# Shaping a minibinder against a DUF3244 domain-containing protein

The binder covers a stretch of β-strands and adjoining loops on its target, a DUF3244 domain-containing protein from Bacteroidaceae. The strands display tyrosines among charged side chains, while the loops offer acidic groups and exposed backbone.

Target sequence: MKKVFLSIVLIFSMALTVKAEREGVFMRYYKYSDTETNNEVNRSLICIPVYVFYNSETRTVDIISEDESLNGEVYLYNFTGDIEGYSSSINTSFNILLDGCHIIRIEGDGWYAEGEIEV

The 88-residue minibinder meets this surface with helices 1 and 3.

Starting binder sequence: NYGFDQMSNREKHRRIRRRLRRIARLIQAPPTEEGLAALEEDLRFLDAMLAYFAGRDLSEEQRRLMRHARLTRRNAEKAIERYRAALQ

This is the structural model for those sequences.
Amino acid sequence: MKKVFLSIVLIFSMALTVKAEREGVFMRYYKYSDTETNNEVNRSLICIPVYVFYNSETRTVDIISEDESLNGEVYLYNFTGDIEGYSSSINTSFNILLDGCHIIRIEGDGWYAEGEIEV
Amino acid sequence: NYGFDQMSNREKHRRIRRRLRRIARLIQAPPTEEGLAALEEDLRFLDAMLAYFAGRDLSEEQRRLMRHARLTRRNAEKAIERYRAALQ
């Protein structure tokens, strides 16, 4: 009785932790340089309200923009270098088809971002 | 002959990005003869551009753009083969 109850609690606890596997993907953000001006700023980080999440349970990548005025495109590359996903909108989702390292590239107006997802 | 020496870096990068976007869209589009011709032209453009930048000192932005272009070129080659098979 007590041993069976403890096992059920442990299994239930493990199931709860599995459901919390949505993770933020670290993205590096860059601004395109303008070589025609002296005011060019080479910064590796800028404030862009675009976020990438990976859920390993569903194998889903979500790209979310909190600024509805941002236009851009999203590329998902698998470990072989093949495009597994493309979207002409920043707000999008992809299902991961292959295991291995994937690259997310986001192209905006005057900026871009890159991140990696280990599957 | 695309005239890269007569362009600013801004113009070069803009033209490169435009071609990469078209390739990505064509990869997902249904095969057409017009789409195949566009992919073949874009592949020629990318080959010329990669040759132009070969052996030059590249900025970090240019290195990332060339990496993106090489990946996209690979995908363009695969797309061309799919288009040809579908159009027979």

Each trial changes the parent sequence, meaning the best binder so far, and is compared with it. Every structure, and every gain or loss in binding, is a computed estimate rather than a measurement.

## Trial 1: R74L and N75I

Problem: What happens when R74L and N75I make two neighbours on helix 3 hydrophobic?

Solution: The modelled interaction gets much weaker. In the parent sequence, R74 hydrogen-bonds to the backbone of target T80 and pairs with target D82, while N75 bonds to the backbone of target G81 and I83. Neither new side chain can make such bonds, which may explain why no reliable pose emerges.

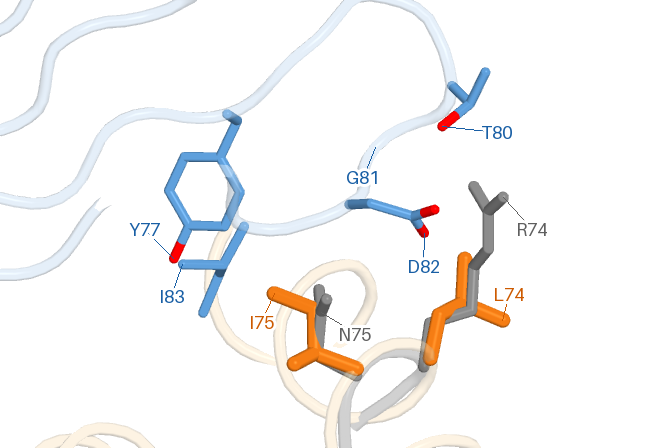
R74L and N75I overlaid on the parent pose near target T80, G81, D82 and I83, with old side chains gray, new ones orange and target residues blue. The close-ups each come from a single predicted structure, whose polar contacts are dashed; the discussion ignores those that don't recur across predictions.

## Trial 2: R67N and R74H

Problem: How does helix 3 respond when R67N and R74H replace two arginines?

Solution: The variant is predicted to bind far worse. Binder R67 and R74 form salt bridges with target E114 and D82, respectively. Shorter, largely neutral replacements probably give up that attraction, but their placement is uncertain and the two effects cannot be separated.

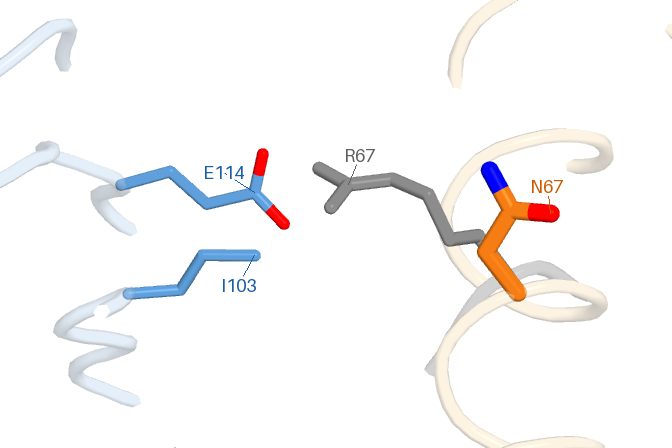
R67N overlaid on the parent pose beside target I103 and E114.

## Trial 3: R25L and K78N

Problem: What follows from R25L in helix 1 with K78N in helix 3?

Solution: The modelled interaction gets weaker. Binder R25 pairs with target E73 and hydrogen-bonds to target Y86, while binder K78 pairs with target D82. The variant has no dependable pose, plausibly because both changes remove positive charge facing acidic groups.

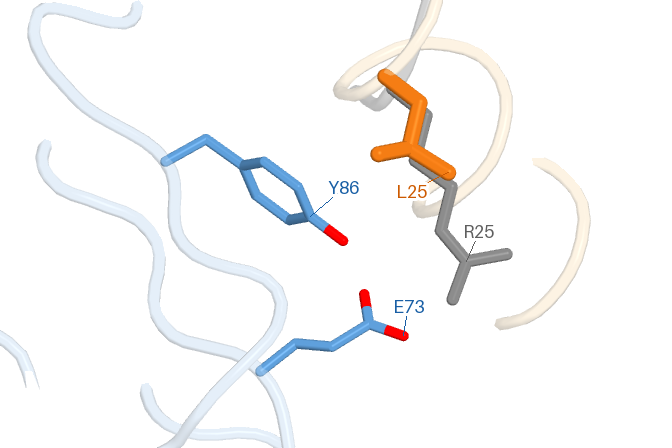
R25L beside target E73 and Y86.

## Trial 4: K78Y

Problem: What does K78Y, an aromatic change in helix 3, do alone?

Solution: Predicted binding falls sharply. The lysine lies against target D82 and forms a salt bridge with it. Tyrosine is bulkier and uncharged, and either property could account for the loss of a well-defined complex.

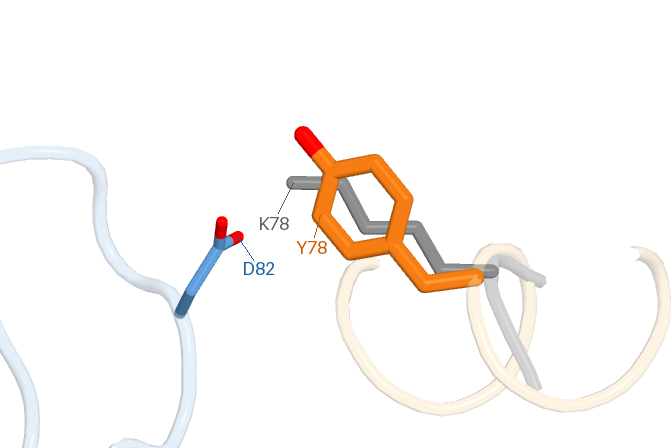
K78Y overlaid on the parent pose near target D82.

## Trial 5: A24V and H68L

Problem: How does the binder fare with A24V in helix 1 and H68L in helix 3?

Solution: It is predicted to bind much worse. Binder A24 nestles against target Y75 and Y86, and binder H68 hydrogen-bonds to target Y77 and R105. Valine may crowd the tyrosines, and leucine cannot keep those bonds, though no trustworthy structure shows which matters.

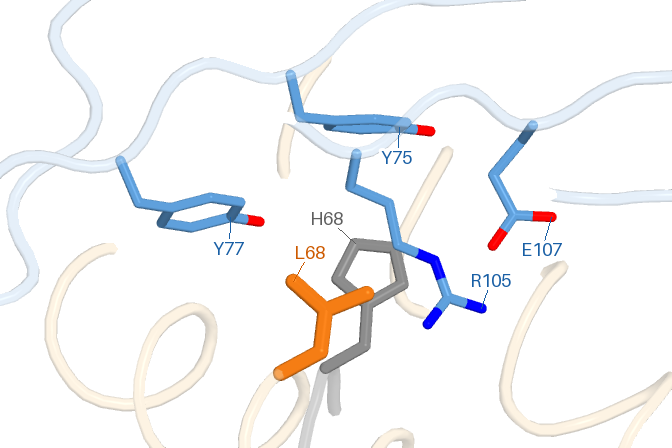
H68L among target Y75, Y77, R105 and E107.

## Trial 6: L71K

Problem: What is the effect of adding a charge to helix 3 through L71K?

Solution: The modelled interaction becomes far weaker. The leucine rests on target Y77 and G81. Lysine's placement is unresolved, but burying its charge against a ring and a glycine would probably be costly.

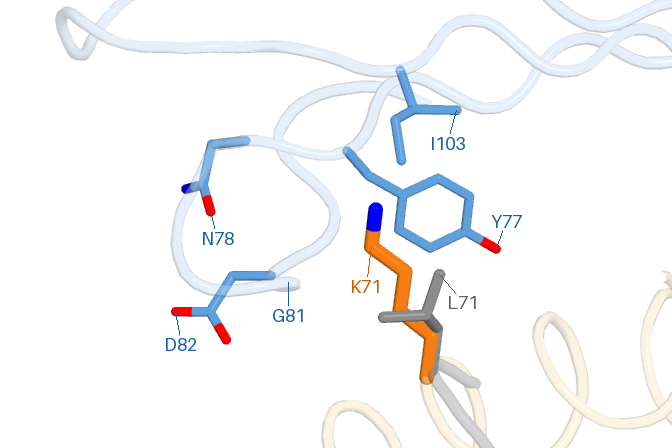
L71K overlaid on the parent pose near target Y77, G81 and D82.

## Trial 7: Q28K and E61Q

Problem: What happens when Q28K in helix 1 and E61Q in helix 3 make the binder more positive?

Solution: Much worse binding is predicted. Binder Q28 leans on target Y86, while binder E61 touches target Y32 and hydrogen-bonds to target S33. Glutamine may accept those bonds less well than a carboxylate, but the pose is uncertain and Q28K could also contribute.

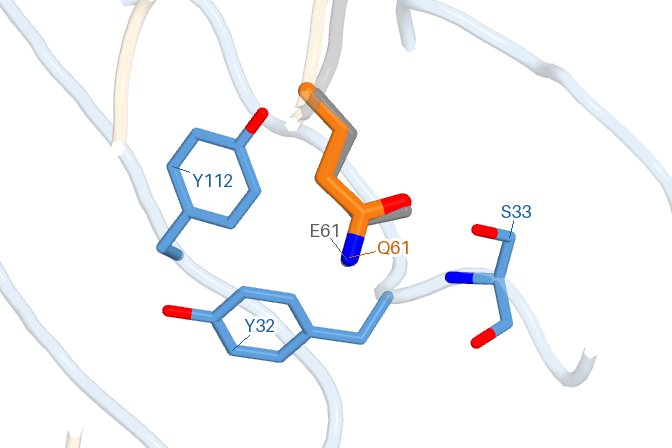
E61Q overlaid on the parent pose near target Y32, S33 and Y112.

## Trial 8: R10N and R67H

Problem: Where do R10N in helix 1 and R67H in helix 3 take the design?

Solution: The modelled interaction weakens greatly, leaving no reliable pose. Binder R10 only grazes target D34, T35 and E36, whereas binder R67 has a salt bridge to target E114. Losing that bridge is a plausible cause, as in trial 2, although neither trial isolates it.

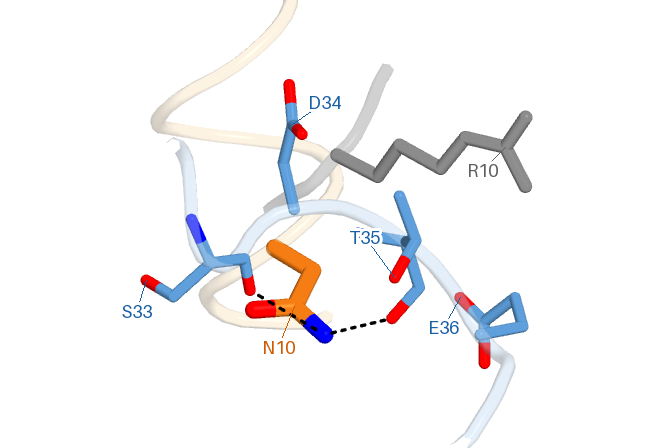
R10N near target S33, D34, T35 and E36.

## Trial 9: R21L and L71I

Problem: How do R21L in helix 1 and L71I in helix 3 perform together?

Solution: The pair is predicted to bind far worse. Leucine cannot reproduce the salt bridge from binder R21 to target E73. Isoleucine branches closer to the backbone than L71 and may fit differently against target Y77 and G81. Without a dependable structure, either explanation remains possible.

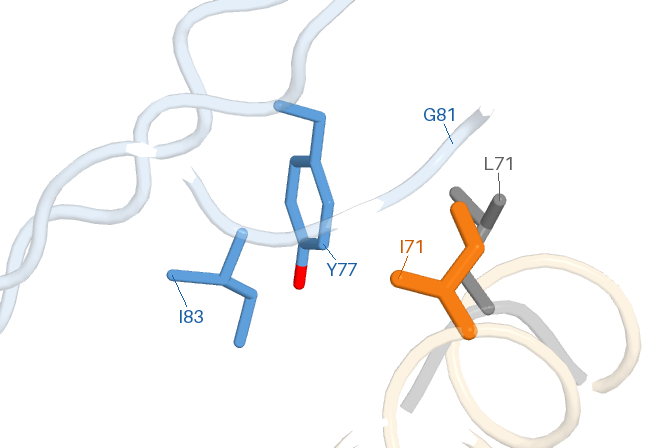
L71I beside target Y77, G81 and I83.

## Trial 10: R64K and L71H

Problem: What comes of combining R64K and L71H on helix 3?

Solution: The modelled interaction is much weaker, with no clear docking arrangement. Binder R64 lies against target Y30 and Y112 and hydrogen-bonds to the latter. Lysine keeps the charge but lacks arginine's flat guanidinium group, while histidine makes L71's hydrophobic contact more polar. Both could contribute.

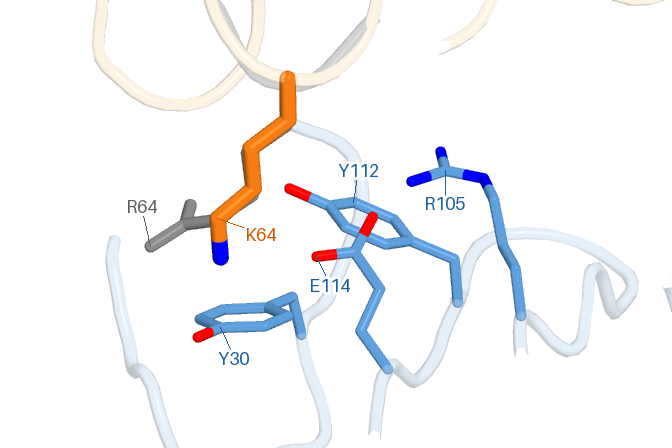
R64K overlaid on the parent pose near target Y30, R105, Y112 and E114.

## Trial 11: N9D and E61D

Problem: What do two aspartates, N9D in helix 1 and E61D in helix 3, do?

Solution: The modelled interaction gets much stronger, and both changes enter the parent sequence. Binder D61 keeps the hydrogen bonds to target S33 and trades contact with target Y32 for packing and a hydrogen bond with target Y112. Binder R21 also gains a backbone hydrogen bond to target Y75. Position 9 has no lasting target contact before or after, so the shorter acid at 61 seems the likelier cause, though it is not tested alone.

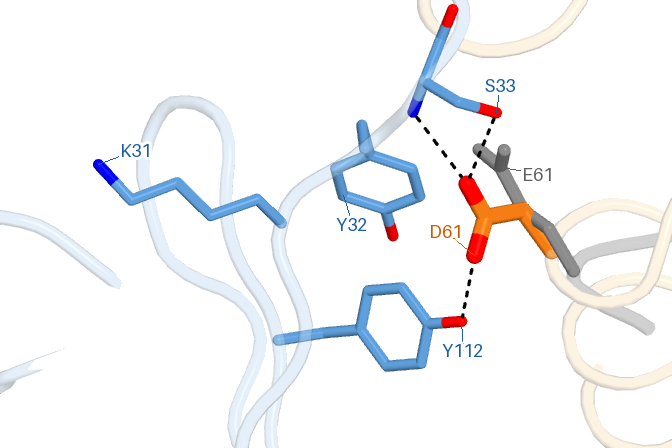
E61D beside target Y32, S33 and Y112.

## Trial 12: D61Q

Problem: How does the new parent sequence respond to D61Q in helix 3?

Solution: Predicted binding drops steeply. The aspartate bonds to target S33 and Y112, whereas the glutamine variant cannot be placed with confidence. Glutamine is longer and neutral, suggesting that charge, reach or both matter here, consistent with trial 7.

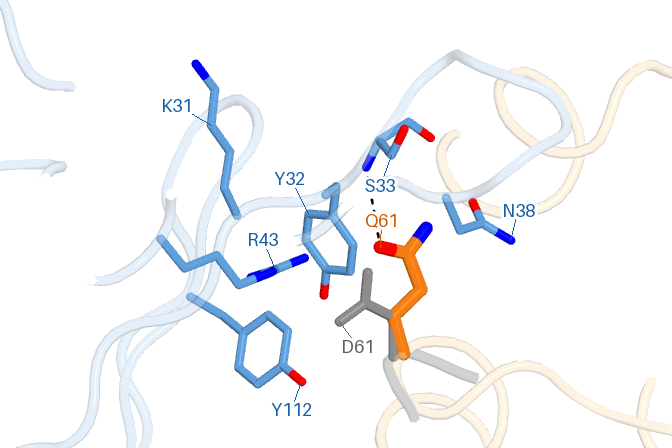
D61Q near target Y32, S33, R43 and Y112.

## Trial 13: L20Y and R21Y

Problem: What happens when L20Y and R21Y put adjacent tyrosines on helix 1?

Solution: The variant is predicted to bind much worse. Binder L20 only brushes target Y75, but binder R21 packs and pairs with target E73. The lost charge or the added bulk may explain the absence of a settled pose.

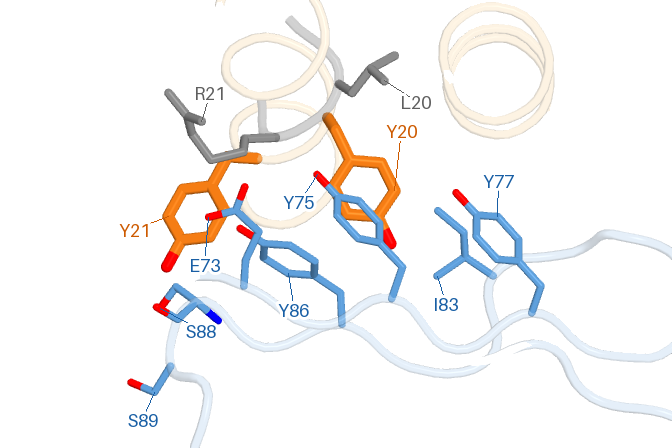
L20Y and R21Y overlaid on the parent pose near target E73, Y75 and Y86.

## Trial 14: R64W and K78Y

Problem: How does helix 3 fare with the aromatic changes R64W and K78Y?

Solution: The modelled interaction gets far weaker, and the new contacts are uncertain. The changes remove the arginine bonded to target Y112 and the lysine paired with target D82. Since K78Y alone is damaging in trial 4, this says little about tryptophan.

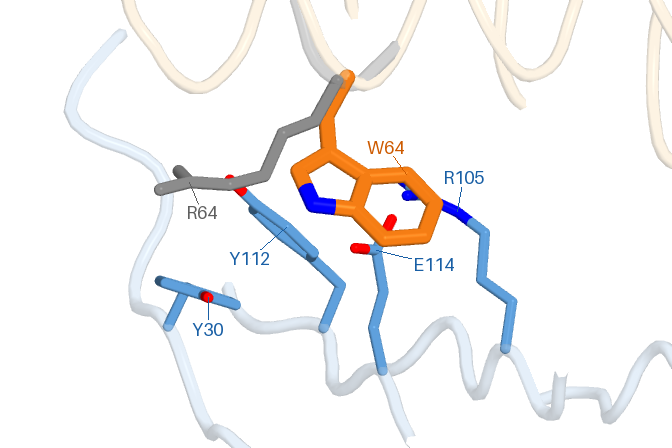
R64W overlaid on the parent pose near target Y30, Y112 and E114.

## Trial 15: H68F and R74H

Problem: What results from H68F and R74H, both on helix 3?

Solution: The design is predicted to bind better, and both changes are carried forward. Binder F68 gives up histidine's hydrogen bonds to target Y77 and R105, but still packs against target Y75 and R105 and adds target E107. In this parent sequence R74 only skims target T80, whereas H74 rests on target G81 and hydrogen-bonds to target D82.

Elsewhere, binder R25 regains its salt bridge to target E73, while binder R21, Q28 and D61 lose hydrogen bonds involving backbone. Improved packing may outweigh these losses, but neither change earns sole credit. R74H also appears in trial 2, so its value may depend on the accompanying sequence.

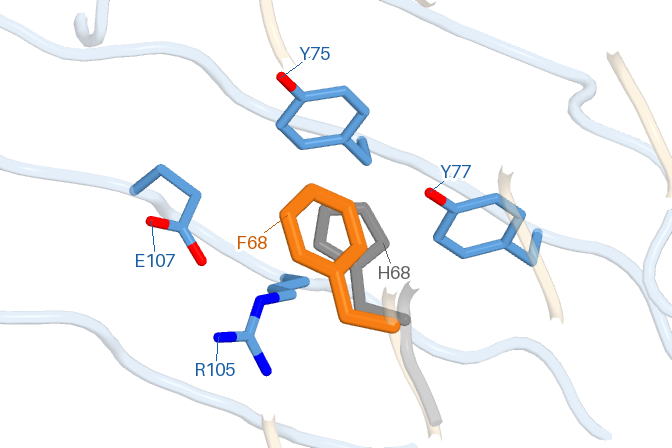
H68F among target Y75, Y77, R105 and E107.

## Trial 16: R64I

Problem: What does the branched hydrophobic change R64I do on helix 3?

Solution: The modelled interaction becomes much weaker. Arginine contacts target Y30, Y112 and E114, while isoleucine retains only Y30, probably for want of reach and hydrogen bonding. Binder R21 moves its packing from target E73 to E107 and bonds to target G108's backbone, and binder R67 pairs with target E116, evidently without compensating.

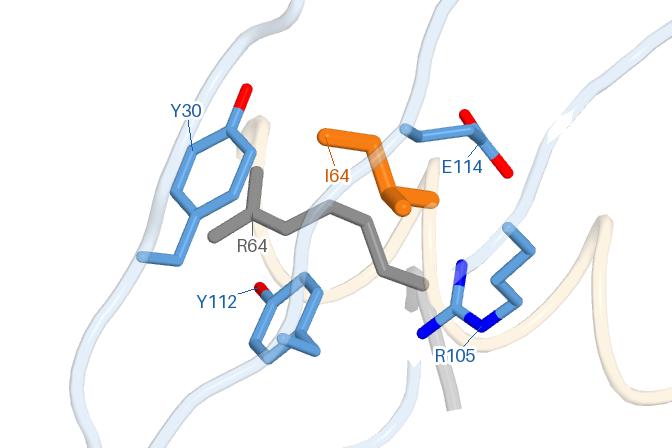
R64I beside target Y30, R105, Y112 and E114.

## Trial 17: L65V

Problem: What follows when L65V shortens a side chain on helix 3?

Solution: The modelled interaction gets stronger, and the change is kept. Neither leucine nor valine steadily touches the target, so direct contacts do not explain this. The pose shifts: binder R10 and H13 settle against target Y32, and H13 hydrogen-bonds to target E107. Binder R17 leaves target Y32, R25 loses its bridge to target E73, and D61 loses its bond to target Y112. Altered packing within the binder may be responsible.

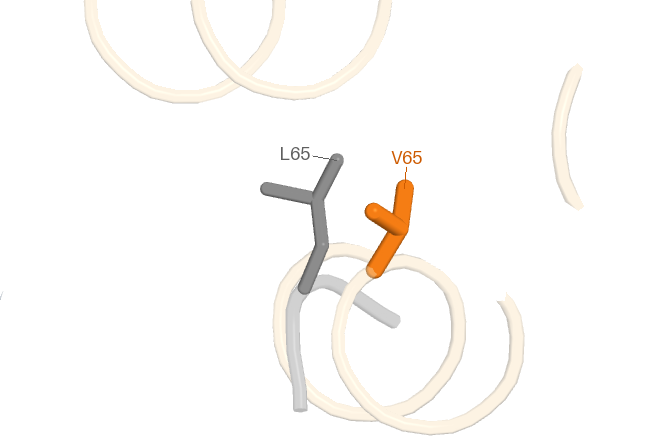
L65V, with no target residue close enough to be drawn.

## What this target wants from a binder

The best design carries N9D, E61D, L65V, H68F and R74H. It has a confidently modelled interface and is predicted to bind far better than the start.

Final binder sequence: NYGFDQMSDREKHRRIRRRLRRIARLIQAPPTEEGLAALEEDLRFLDAMLAYFAGRDLSEDQRRVMRFARLTRHNAEKAIERYRAALQ

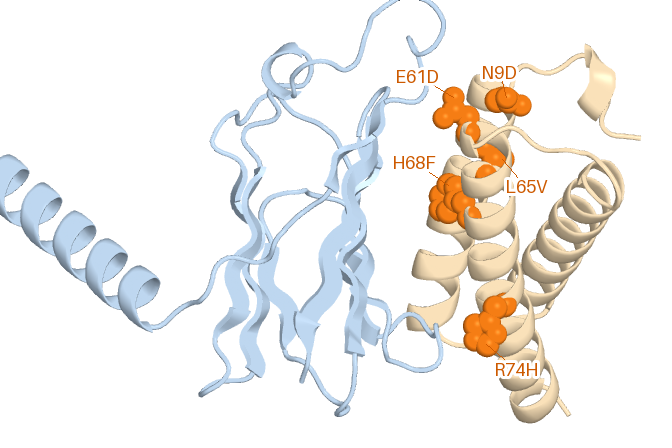
The whole final complex, with the target pale blue, the binder pale orange and side chains that differ from the start as orange spheres.

On helix 1, the predictions favor arginines facing acids: R17 and R21 pair with target E73, and R17 also with target D109. Binder L20, A24 and I27 supply aliphatic packing across target Y75, Y86 and I83, while binder R10 and H13 cover target Y32.

On helix 3, they favor arginine at 64 against target Y30 and at 67 beside target E114, phenylalanine at 68 over target R105 and E107, and leucine at 71 on target Y77 and G81. The binder's polar H74 and N75 hydrogen-bond to the target loop from T80 to I83. Aspartate at 61 and lysine at 78 are supported by earlier trials, although neither is a main contact in the final pose, and valine at 65 seems to help indirectly.

The predictions argue most directly against D61Q, R64I, L71K and K78Y, each tested alone. Paired trials also caution against removing the arginines at 21 and 67 or making positions 74 and 75 both hydrophobic.